# Where a Nanobody Meets an LpdD-like Chaperone-like Domain

The target here was an LpdD-like chaperone-like domain-containing protein from Eubacteriales, and the sequence shown may be just one domain of it. The binder was a nanobody, a single antibody domain of 124 residues that reaches its partner mainly through three loops, CDR1, CDR2 and CDR3. Both chains are numbered sequentially as shown, not by an antibody numbering scheme.

Target sequence: MINHTELTAGKGRFKVTLFLQETGGHGLCCFLTGGERPHVGGTVLASLSERVNDGGMTCNLWNIPLPGHKDSYLAEKLAKTLCLATNQPVAITAGLHVDNASEEDIQLLVSNGCDTVAQYLQLIGKEG

Starting nanobody: QVQLQESGGGLVQAGGSLRLSCATSTHLSNLKGMAWFRQAPGKEREFVAVLLLKIRDTDYANSVKNRFTISRDNAKNTVYLQMNSLKPEDTAVYYCAASKKYSLFYPPERFDNWGQGTQVTVSS

Co-folded model of the target and the binder:
Amino acid sequence: MINHTELTAGKGRFKVTLFLQETGGHGLCCFLTGGERPHVGGTVLASLSERVNDGGMTCNLWNIPLPGHKDSYLAEKLAKTLCLATNQPVAITAGLHVDNASEEDIQLLVSNGCDTVAQYLQLIGKEG
Amino acid sequence: QVQLQESGGGLVQAGGSLRLSCATSTHLSNLKGMAWFRQAPGKEREFVAVLLLKIRDTDYANSVKNRFTISRDNAKNTVYLQMNSLKPEDTAVYYCAASKKYSLFYPPERFDNWGQGTQVTVSS
């Protein structure tokens, strides 16, 4: 079974939505969008990796930002989070935008984006 | 107002280990970030480690990476800092801090609540 999941956090022009496509255990494909103008600001791929020195788990990350867009920092954090929590490769495309954003506005969008992933982890019993 | 209480500090030889505890007056589910900072005499308070509670993410200062581990116990509403391979430069007052928001970066002003601190002294 391949599930589509849509999760939201925040309100109004600070609302963030995570669109998440499952593959039955072989990866997550995500679009993280929010604010006033949906767009593609960057894409990140995370895949599982084993640390050489202790055998612990980490992720390899490939980050592809579009010029003039900084959404990829948040996407990188969330892709790593999902990759480690689900033991699956994760692709996230992100586009978060609010016109004339203050630093506090950007922080609110970031927090709402993190909240959508927290909701997903709770749904799958991996909230920790 | 969330109250935070650190414990577990003390004197330890270089190369030794300590575990700090930070008990909170609220369920950890009510918080989004818990962090440790430290302050040596005459220096500014510096970031050590952060745990993003619900998204299971951690980050560390480069100076402590691979030596320190942040963790939690939800039943006790407590966050820990396991400090291994301690060095004299780790000597500082260690502070626990809490935030109700996620962030990409964690300067001290992003944290709403602070503990009183616990002294860690590492002798050579």

The site lay mostly on two helical stretches of the target. One ran from Tyr73 to Ala85 and the other from Gln107 to Leu121, and the tail at Lys126, Glu127 and Gly128 sat beside them. It was a mixed surface: greasy patches around Leu74, Val110, Cys114 and Ala118, with charges close by at Lys77 and Asp115.

In the starting model, CDR3 of the nanobody covered much of the helical surface, CDR2 lay across both helices and reached the tail, and CDR1 contributed Lys32, paired with target Asp115. From the framework, Arg72 hydrogen-bonded to the backbone of target Gly128. All structures and all effects described here were computed from models of the interface; none was measured in a laboratory.

Each mutant was compared with the best design so far, and its swap was kept only if it ranked better.

## CDR3 across the helices

The first mutant carried Y102I, in the middle of CDR3. By the score it was level with the starting design, so Tyr102 stayed. The tyrosine had lain against target Ser111, Cys114 and Asp115, with its backbone hydrogen-bonded to Ser111. Isoleucine touched Gln107, Val110, Ser111 and Cys114 in a slightly shifted pose. Lys32 lost its salt bridge to Asp115, but the binder's Lys54 formed one instead. That replacement may be why the change cost so little.

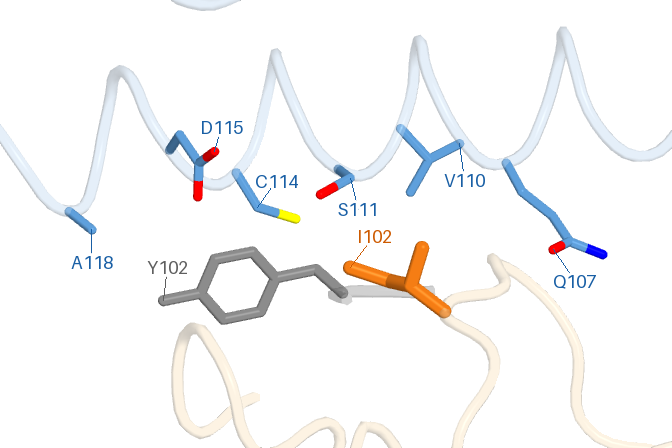
Close-up of Y102I, with the old side chain in gray, the new one in orange and target residues Gln107, Val110, Ser111, Cys114, Asp115 and Ala118 in blue. The close-ups each come from a single predicted structure, whose polar contacts are dashed; only those that persist from model to model count as bonds in the text.

Next came L104F, two positions along the same loop. It was strongly disfavored by the calculation, and Leu104 was retained. In the best design so far, this leucine nestled among target Tyr73, Leu74, Lys77 and Val110. With phenylalanine, the model no longer settled on a binding pose that could be trusted. Phenylalanine is greasy too, but bulkier, and the space between those four residues may not have room for its ring.

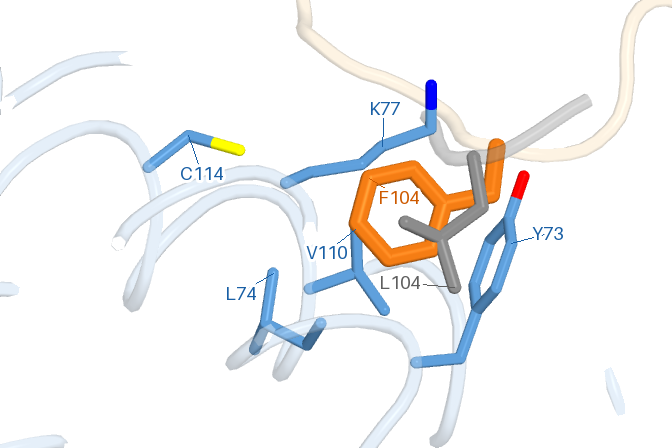
Close-up of L104F, with target residues Tyr73, Leu74, Lys77, Val110 and Cys114 drawn.

The swap R110P sat at the far end of CDR3. This mutant ranked far worse, and the arginine remained. Arg110 had formed a salt bridge with target Glu103 and rested against Gln107. Proline gave no dependable pose. It carries no charge to offer Glu103, which is a likely part of the loss.

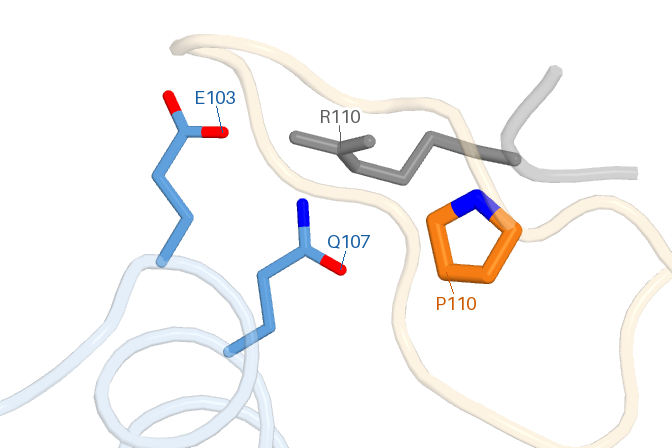
Close-up of R110P, with target residues Glu103 and Gln107 drawn.

## CDR2 over the helical surface

D57Q moved attention to CDR2. Its predicted binding was essentially unchanged, so the aspartate was kept. Asp57 had made a salt bridge with target Lys77. Glutamine, which has no charge, instead hydrogen-bonded to the backbone of Lys77 and to Thr81, while the binder's Leu52 lost its contact with Lys77. The new polar contacts probably made up for the missing charge pair.

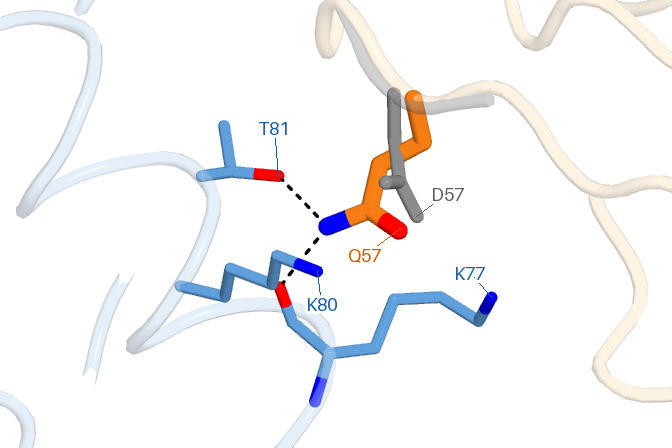
Close-up of D57Q, with target residues Lys77, Lys80 and Thr81 drawn.

Two positions earlier in CDR2, another mutant carried I55P. It was far inferior by the score, and Ile55 stayed in place. The isoleucine had pressed against target Cys114, Val117 and Ala118, a greasy patch on the second helix. The proline version had no reliable pose. Proline's side chain is smaller than isoleucine's, so it may have filled that patch poorly.

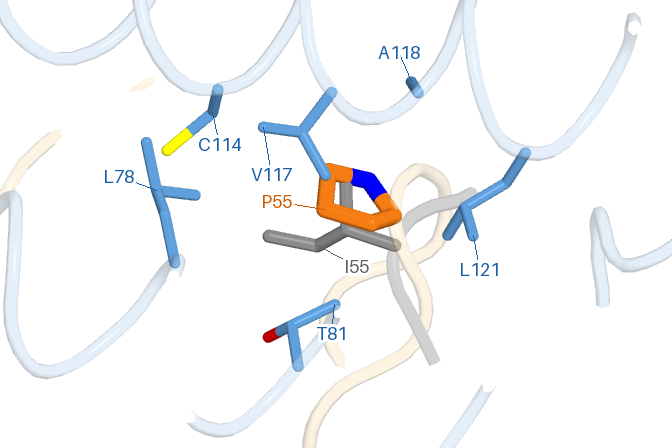
Close-up of I55P, with the variant laid onto the earlier design's pose and target residues Leu78, Thr81, Cys114, Val117, Ala118 and Leu121 drawn.

## Between CDR3 and CDR2

Tyr102 came up again, this time as Y102H. Predicted binding was much weaker, and the tyrosine was kept. Where Tyr102 had sat against Ser111, Cys114 and Asp115 of the target, histidine left the model without a convincing pose. Isoleucine had been tolerated at this position in the same background, so losing the tyrosine ring cannot be the whole story. Histidine's greater polarity may have suited this partly greasy surface less well.

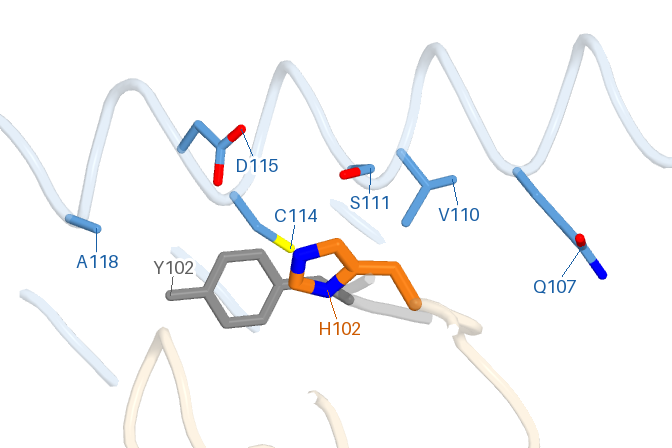
Close-up of Y102H, with target residues Gln107, Val110, Ser111, Cys114, Asp115 and Ala118 drawn.

In CDR2, the swap L52N replaced a greasy side chain with a polar one of similar size. The calculation disfavored it heavily, and Leu52 remained. The leucine's only recorded partner was target Lys77, where it lay against the side chain. Asparagine yielded no pose worth trusting. A single contact is thin evidence for so large a drop, but the result would fit a position that prefers a nonpolar side chain.

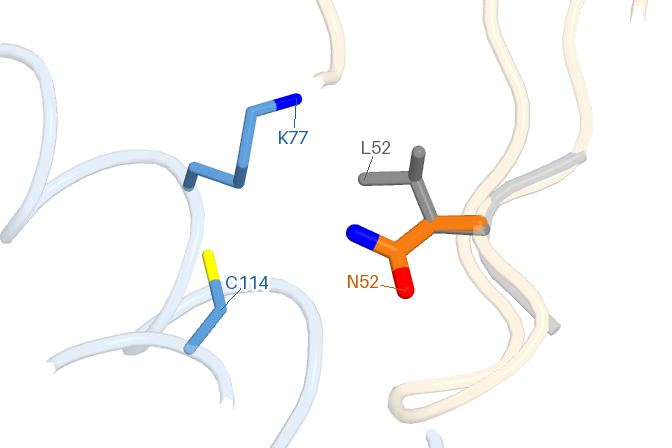
Close-up of L52N, with the variant laid onto the earlier design's pose and target residues Lys77 and Cys114 drawn.

L104I was a gentler change at a position already seen. The mutant ranked about the same as the best design so far, and leucine was retained. Before and after, the side chain met the same target residues: Tyr73, Leu74, Lys77 and Val110. Leucine and isoleucine are equally greasy and almost equal in size, which fits the near-identical result.

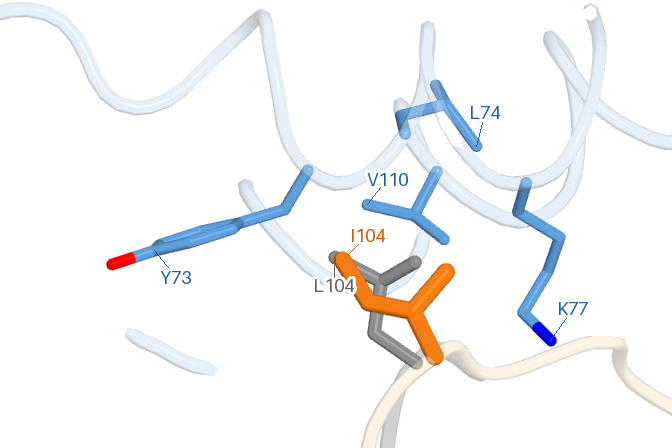
Close-up of L104I, with target residues Tyr73, Leu74, Lys77 and Val110 drawn.

Then I55M returned to the greasy patch under CDR2. This mutant was favored by the calculation, and Met55 was carried forward into the new best design so far. Isoleucine had touched Cys114, Val117 and Ala118; methionine touched Cys114 and reached Thr81 on the other helix. Leu52 let go of Lys77 along the way. Methionine is long and still nonpolar, so its reach toward both helices may account for the gain.

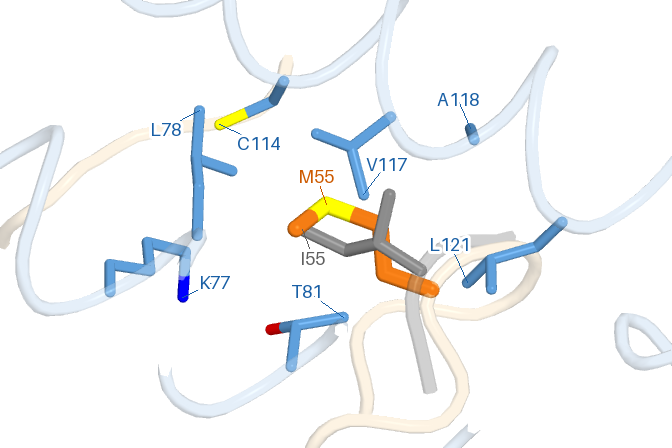
Close-up of I55M, with target residues Lys77, Leu78, Thr81, Cys114, Val117, Ala118 and Leu121 drawn.

## CDR1 beside an acidic residue

With Met55 in place, K32Y tested the one CDR1 residue in the interface. It ranked far worse, so the lysine stayed. Lys32 had been held to target Asp115 by a salt bridge, and the tyrosine version gave no pose with any confidence behind it. Tyrosine has no positive charge to set against Asp115, and that is the simplest explanation. In the earlier Y102I mutant this same bridge had disappeared at little cost, but there Lys54 had supplied a positive charge in its place.

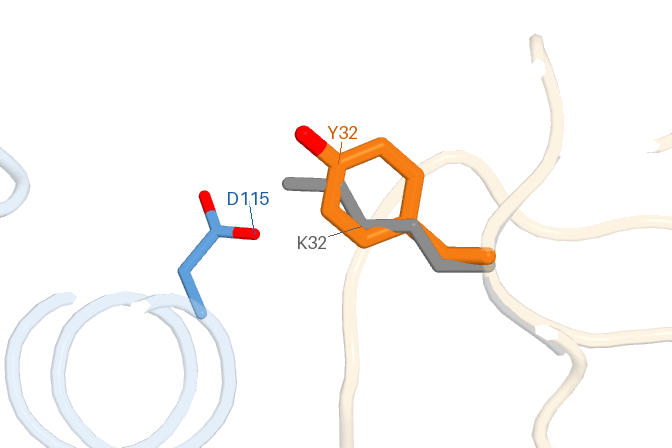
Close-up of K32Y, with target residue Asp115 drawn.

## CDR2 toward the target's tail

R56P put a proline right next to Met55. Predicted binding was far stronger, and Pro56 joined Met55 in the best design so far. Arg56 had hydrogen-bonded to the backbone of target Lys126 and lain along Lys126 and Glu127. Proline gave all that up and touched Thr81 instead. Around it, Met55 gained a backbone-to-backbone hydrogen bond with Glu127, and Asp57 came to rest on Thr81. Removing one positive charge from beside another, Lys126, may have helped, but these contacts do not fully explain so large a gain.

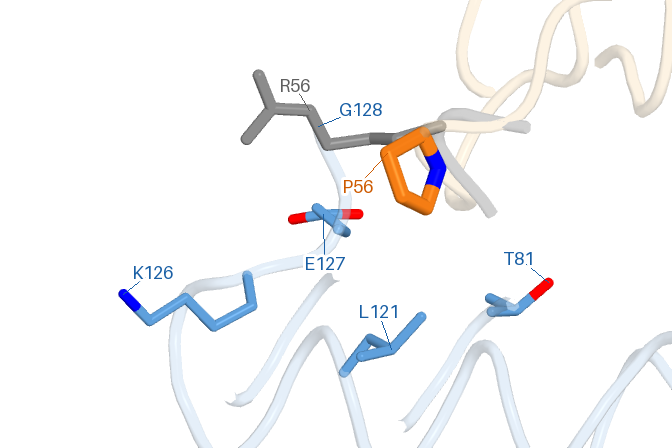
Close-up of R56P, with target residues Thr81, Leu121, Lys126, Glu127 and Gly128 drawn.

Position 52 was then tried with an acid, L52D. The mutant was far inferior by the score, and Leu52 survived again. By this stage the leucine made only a glancing contact with target Lys77. Aspartate might have been expected to attract that lysine, yet the model found no trustworthy pose. As with asparagine, the likeliest reading is that a polar side chain is unwelcome here, even though the contacts themselves show little of why.

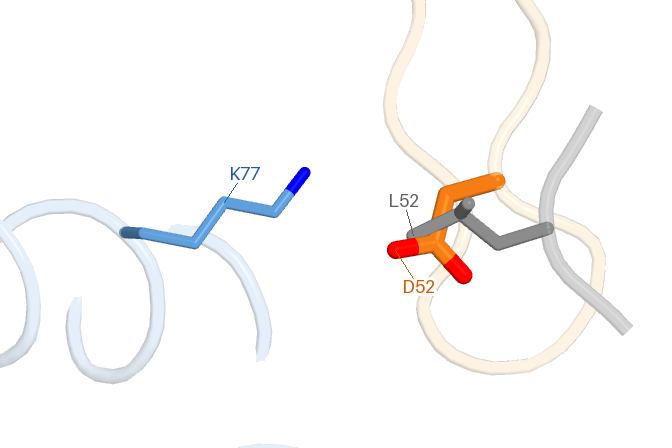
Close-up of L52D, with target residue Lys77 drawn.

## CDR3 in the newer background

L104F was repeated, now alongside Met55 and Pro56. Again it ranked far worse, and Leu104 was kept. This time the model did produce a pose, with phenylalanine touching the same Tyr73, Leu74, Lys77 and Val110 as leucine had. The list of neighbors therefore says nothing about the penalty. The larger ring may simply have fitted less comfortably among them.

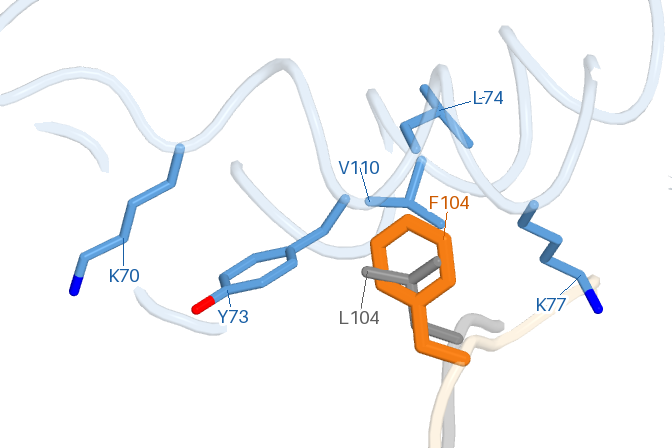
Close-up of L104F in the newer background, with target residues Lys70, Tyr73, Leu74, Lys77 and Val110 drawn.

## The tip of CDR2

K54G stripped the side chain from the residue just before Met55. The mutant ranked better, and Gly54 was carried forward with Met55 and Pro56. Both the lysine and the glycine only grazed target Ala118, Leu121 and Glu127. Since those light contacts were the same before and after, they do not explain the improvement. They do suggest that the lysine side chain had been doing little useful work at the interface.

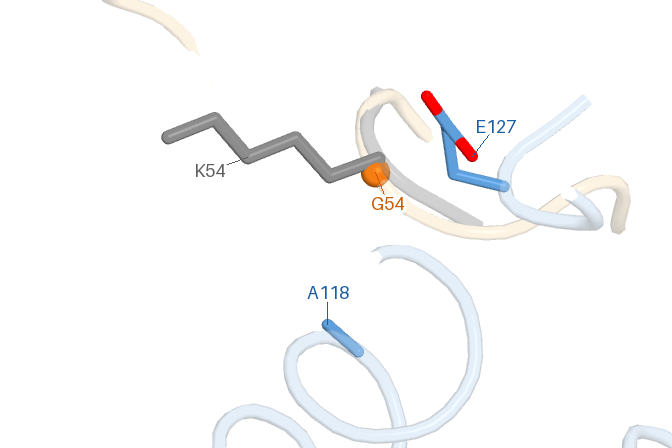
Close-up of K54G, with target residues Ala118 and Glu127 drawn.

## CDR3 at its center

Y102L brought a third replacement for Tyr102. Predicted binding was far weaker, and the tyrosine held its place. In this background Tyr102 lay against target Cys114, Asp115 and Ala118, with its backbone still hydrogen-bonded to Ser111. Leucine left no pose to rely on. Why it failed when isoleucine had broken even is not clear from the contacts. The two were tried in different backgrounds, and the earlier one still had Lys54, which had stepped in to pair with Asp115.

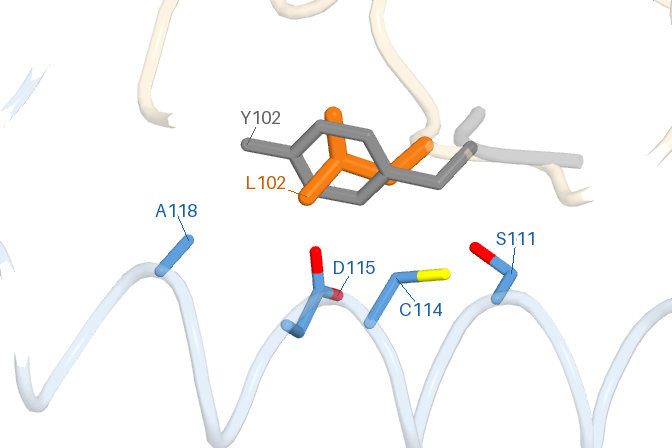
Close-up of Y102L, with target residues Ser111, Cys114, Asp115 and Ala118 drawn.

The swap F105R followed, further along CDR3. Its rank was practically unchanged, and Phe105 was kept. Neither the phenylalanine nor the arginine had any lasting contact with the target, which fits the flat result. Elsewhere, Arg110 regained a salt bridge with target Glu103, but this brought no visible benefit.

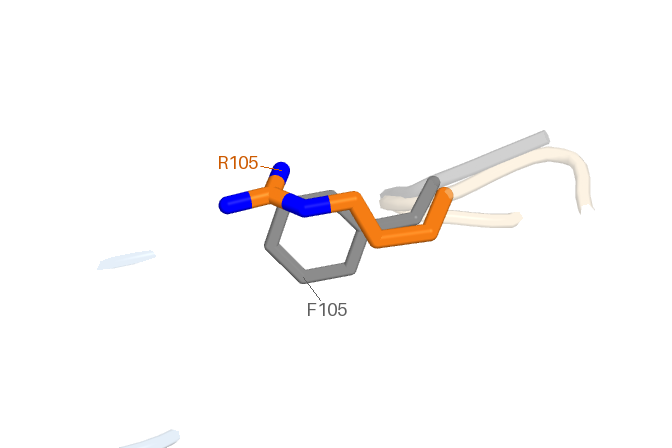
Close-up of F105R, where no target residue is close enough to be drawn.

## CDR2 beside Thr81

D57L replaced an acid with a greasy side chain of moderate size. It was strongly disfavored, and Asp57 stayed. The aspartate had hydrogen-bonded to target Thr81 and rested against it, whereas leucine only brushed Lys77 and Thr81. Nearby, the binder's Asp59 picked up a salt bridge with Lys77, while Met55 lost its contact with Leu121. Leucine cannot hydrogen-bond through its side chain, which probably explains part of the loss; glutamine, which can, had matched aspartate in the starting background.

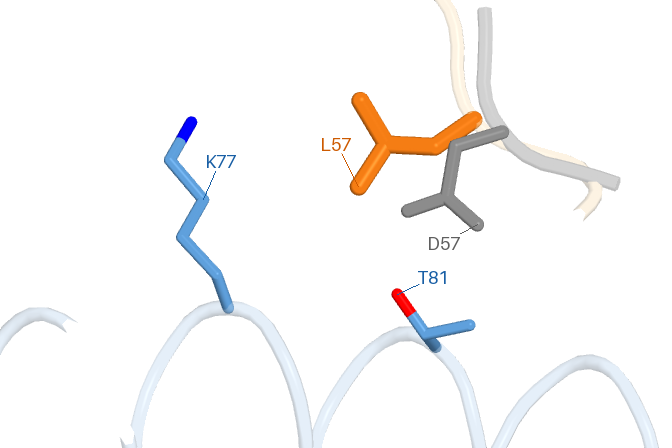
Close-up of D57L, with target residues Lys77 and Thr81 drawn.

## The design that came through

The overall best design carried K54G, I55M and R56P, three neighboring swaps in CDR2, and was predicted to bind far better than the starting nanobody. Its modelled interface was a confident one, though whether it binds in reality is unknown.

Final nanobody: QVQLQESGGGLVQAGGSLRLSCATSTHLSNLKGMAWFRQAPGKEREFVAVLLLGMPDTDYANSVKNRFTISRDNAKNTVYLQMNSLKPEDTAVYYCAASKKYSLFYPPERFDNWGQGTQVTVSS

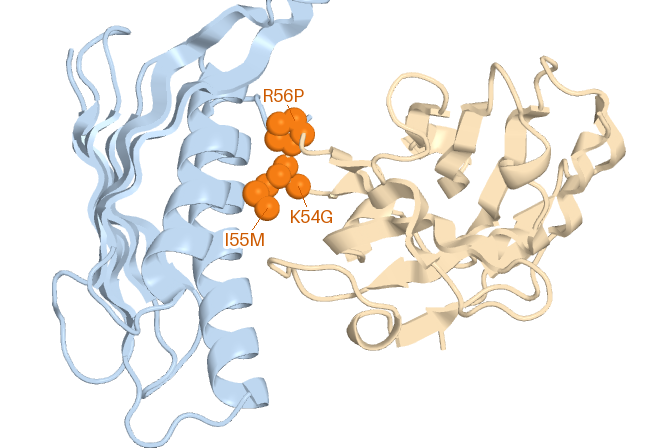
The whole final complex, with the target in pale blue, the binder in pale orange and the side chains that differ from the start shown as orange spheres.

## What this target wants from a binder

The predictions favored a binder that treats the two helices as a greasy surface with a few charged and polar anchor points. In CDR3, position 104 wanted a medium-sized nonpolar side chain among Tyr73, Leu74, Lys77 and Val110. Leucine and isoleucine were equivalent there, while phenylalanine failed in both backgrounds. At position 102, tyrosine was the safest choice: histidine and leucine were heavily penalized, and isoleucine only broke even, in the starting design.

In CDR2, position 55 favored long, flexible methionine, which in the final model touched Thr81, Cys114, Ala118 and Leu121. Position 57 called for a side chain able to hydrogen-bond near Thr81, and position 52 did poorly with either polar replacement. Proline showed how much depends on place: it was damaging at 55 and 110 but strongly favored at 56, where it was tried only after Met55 was present. Glycine at 54 was likewise tested only with Met55 and Pro56, so its benefit may depend on them.

Positive charge was favored at 32, opposite Asp115, and at 110, near Glu103 and Gln107, judging from the one replacement tried at each. More charge was not always better, since the swaps that removed Arg56 and Lys54 near the target's tail both ranked higher. The things to avoid, then, were an oversized ring at 104, polar side chains at 52, a purely greasy one at 57, and the loss of the positive charges at 32 and 110.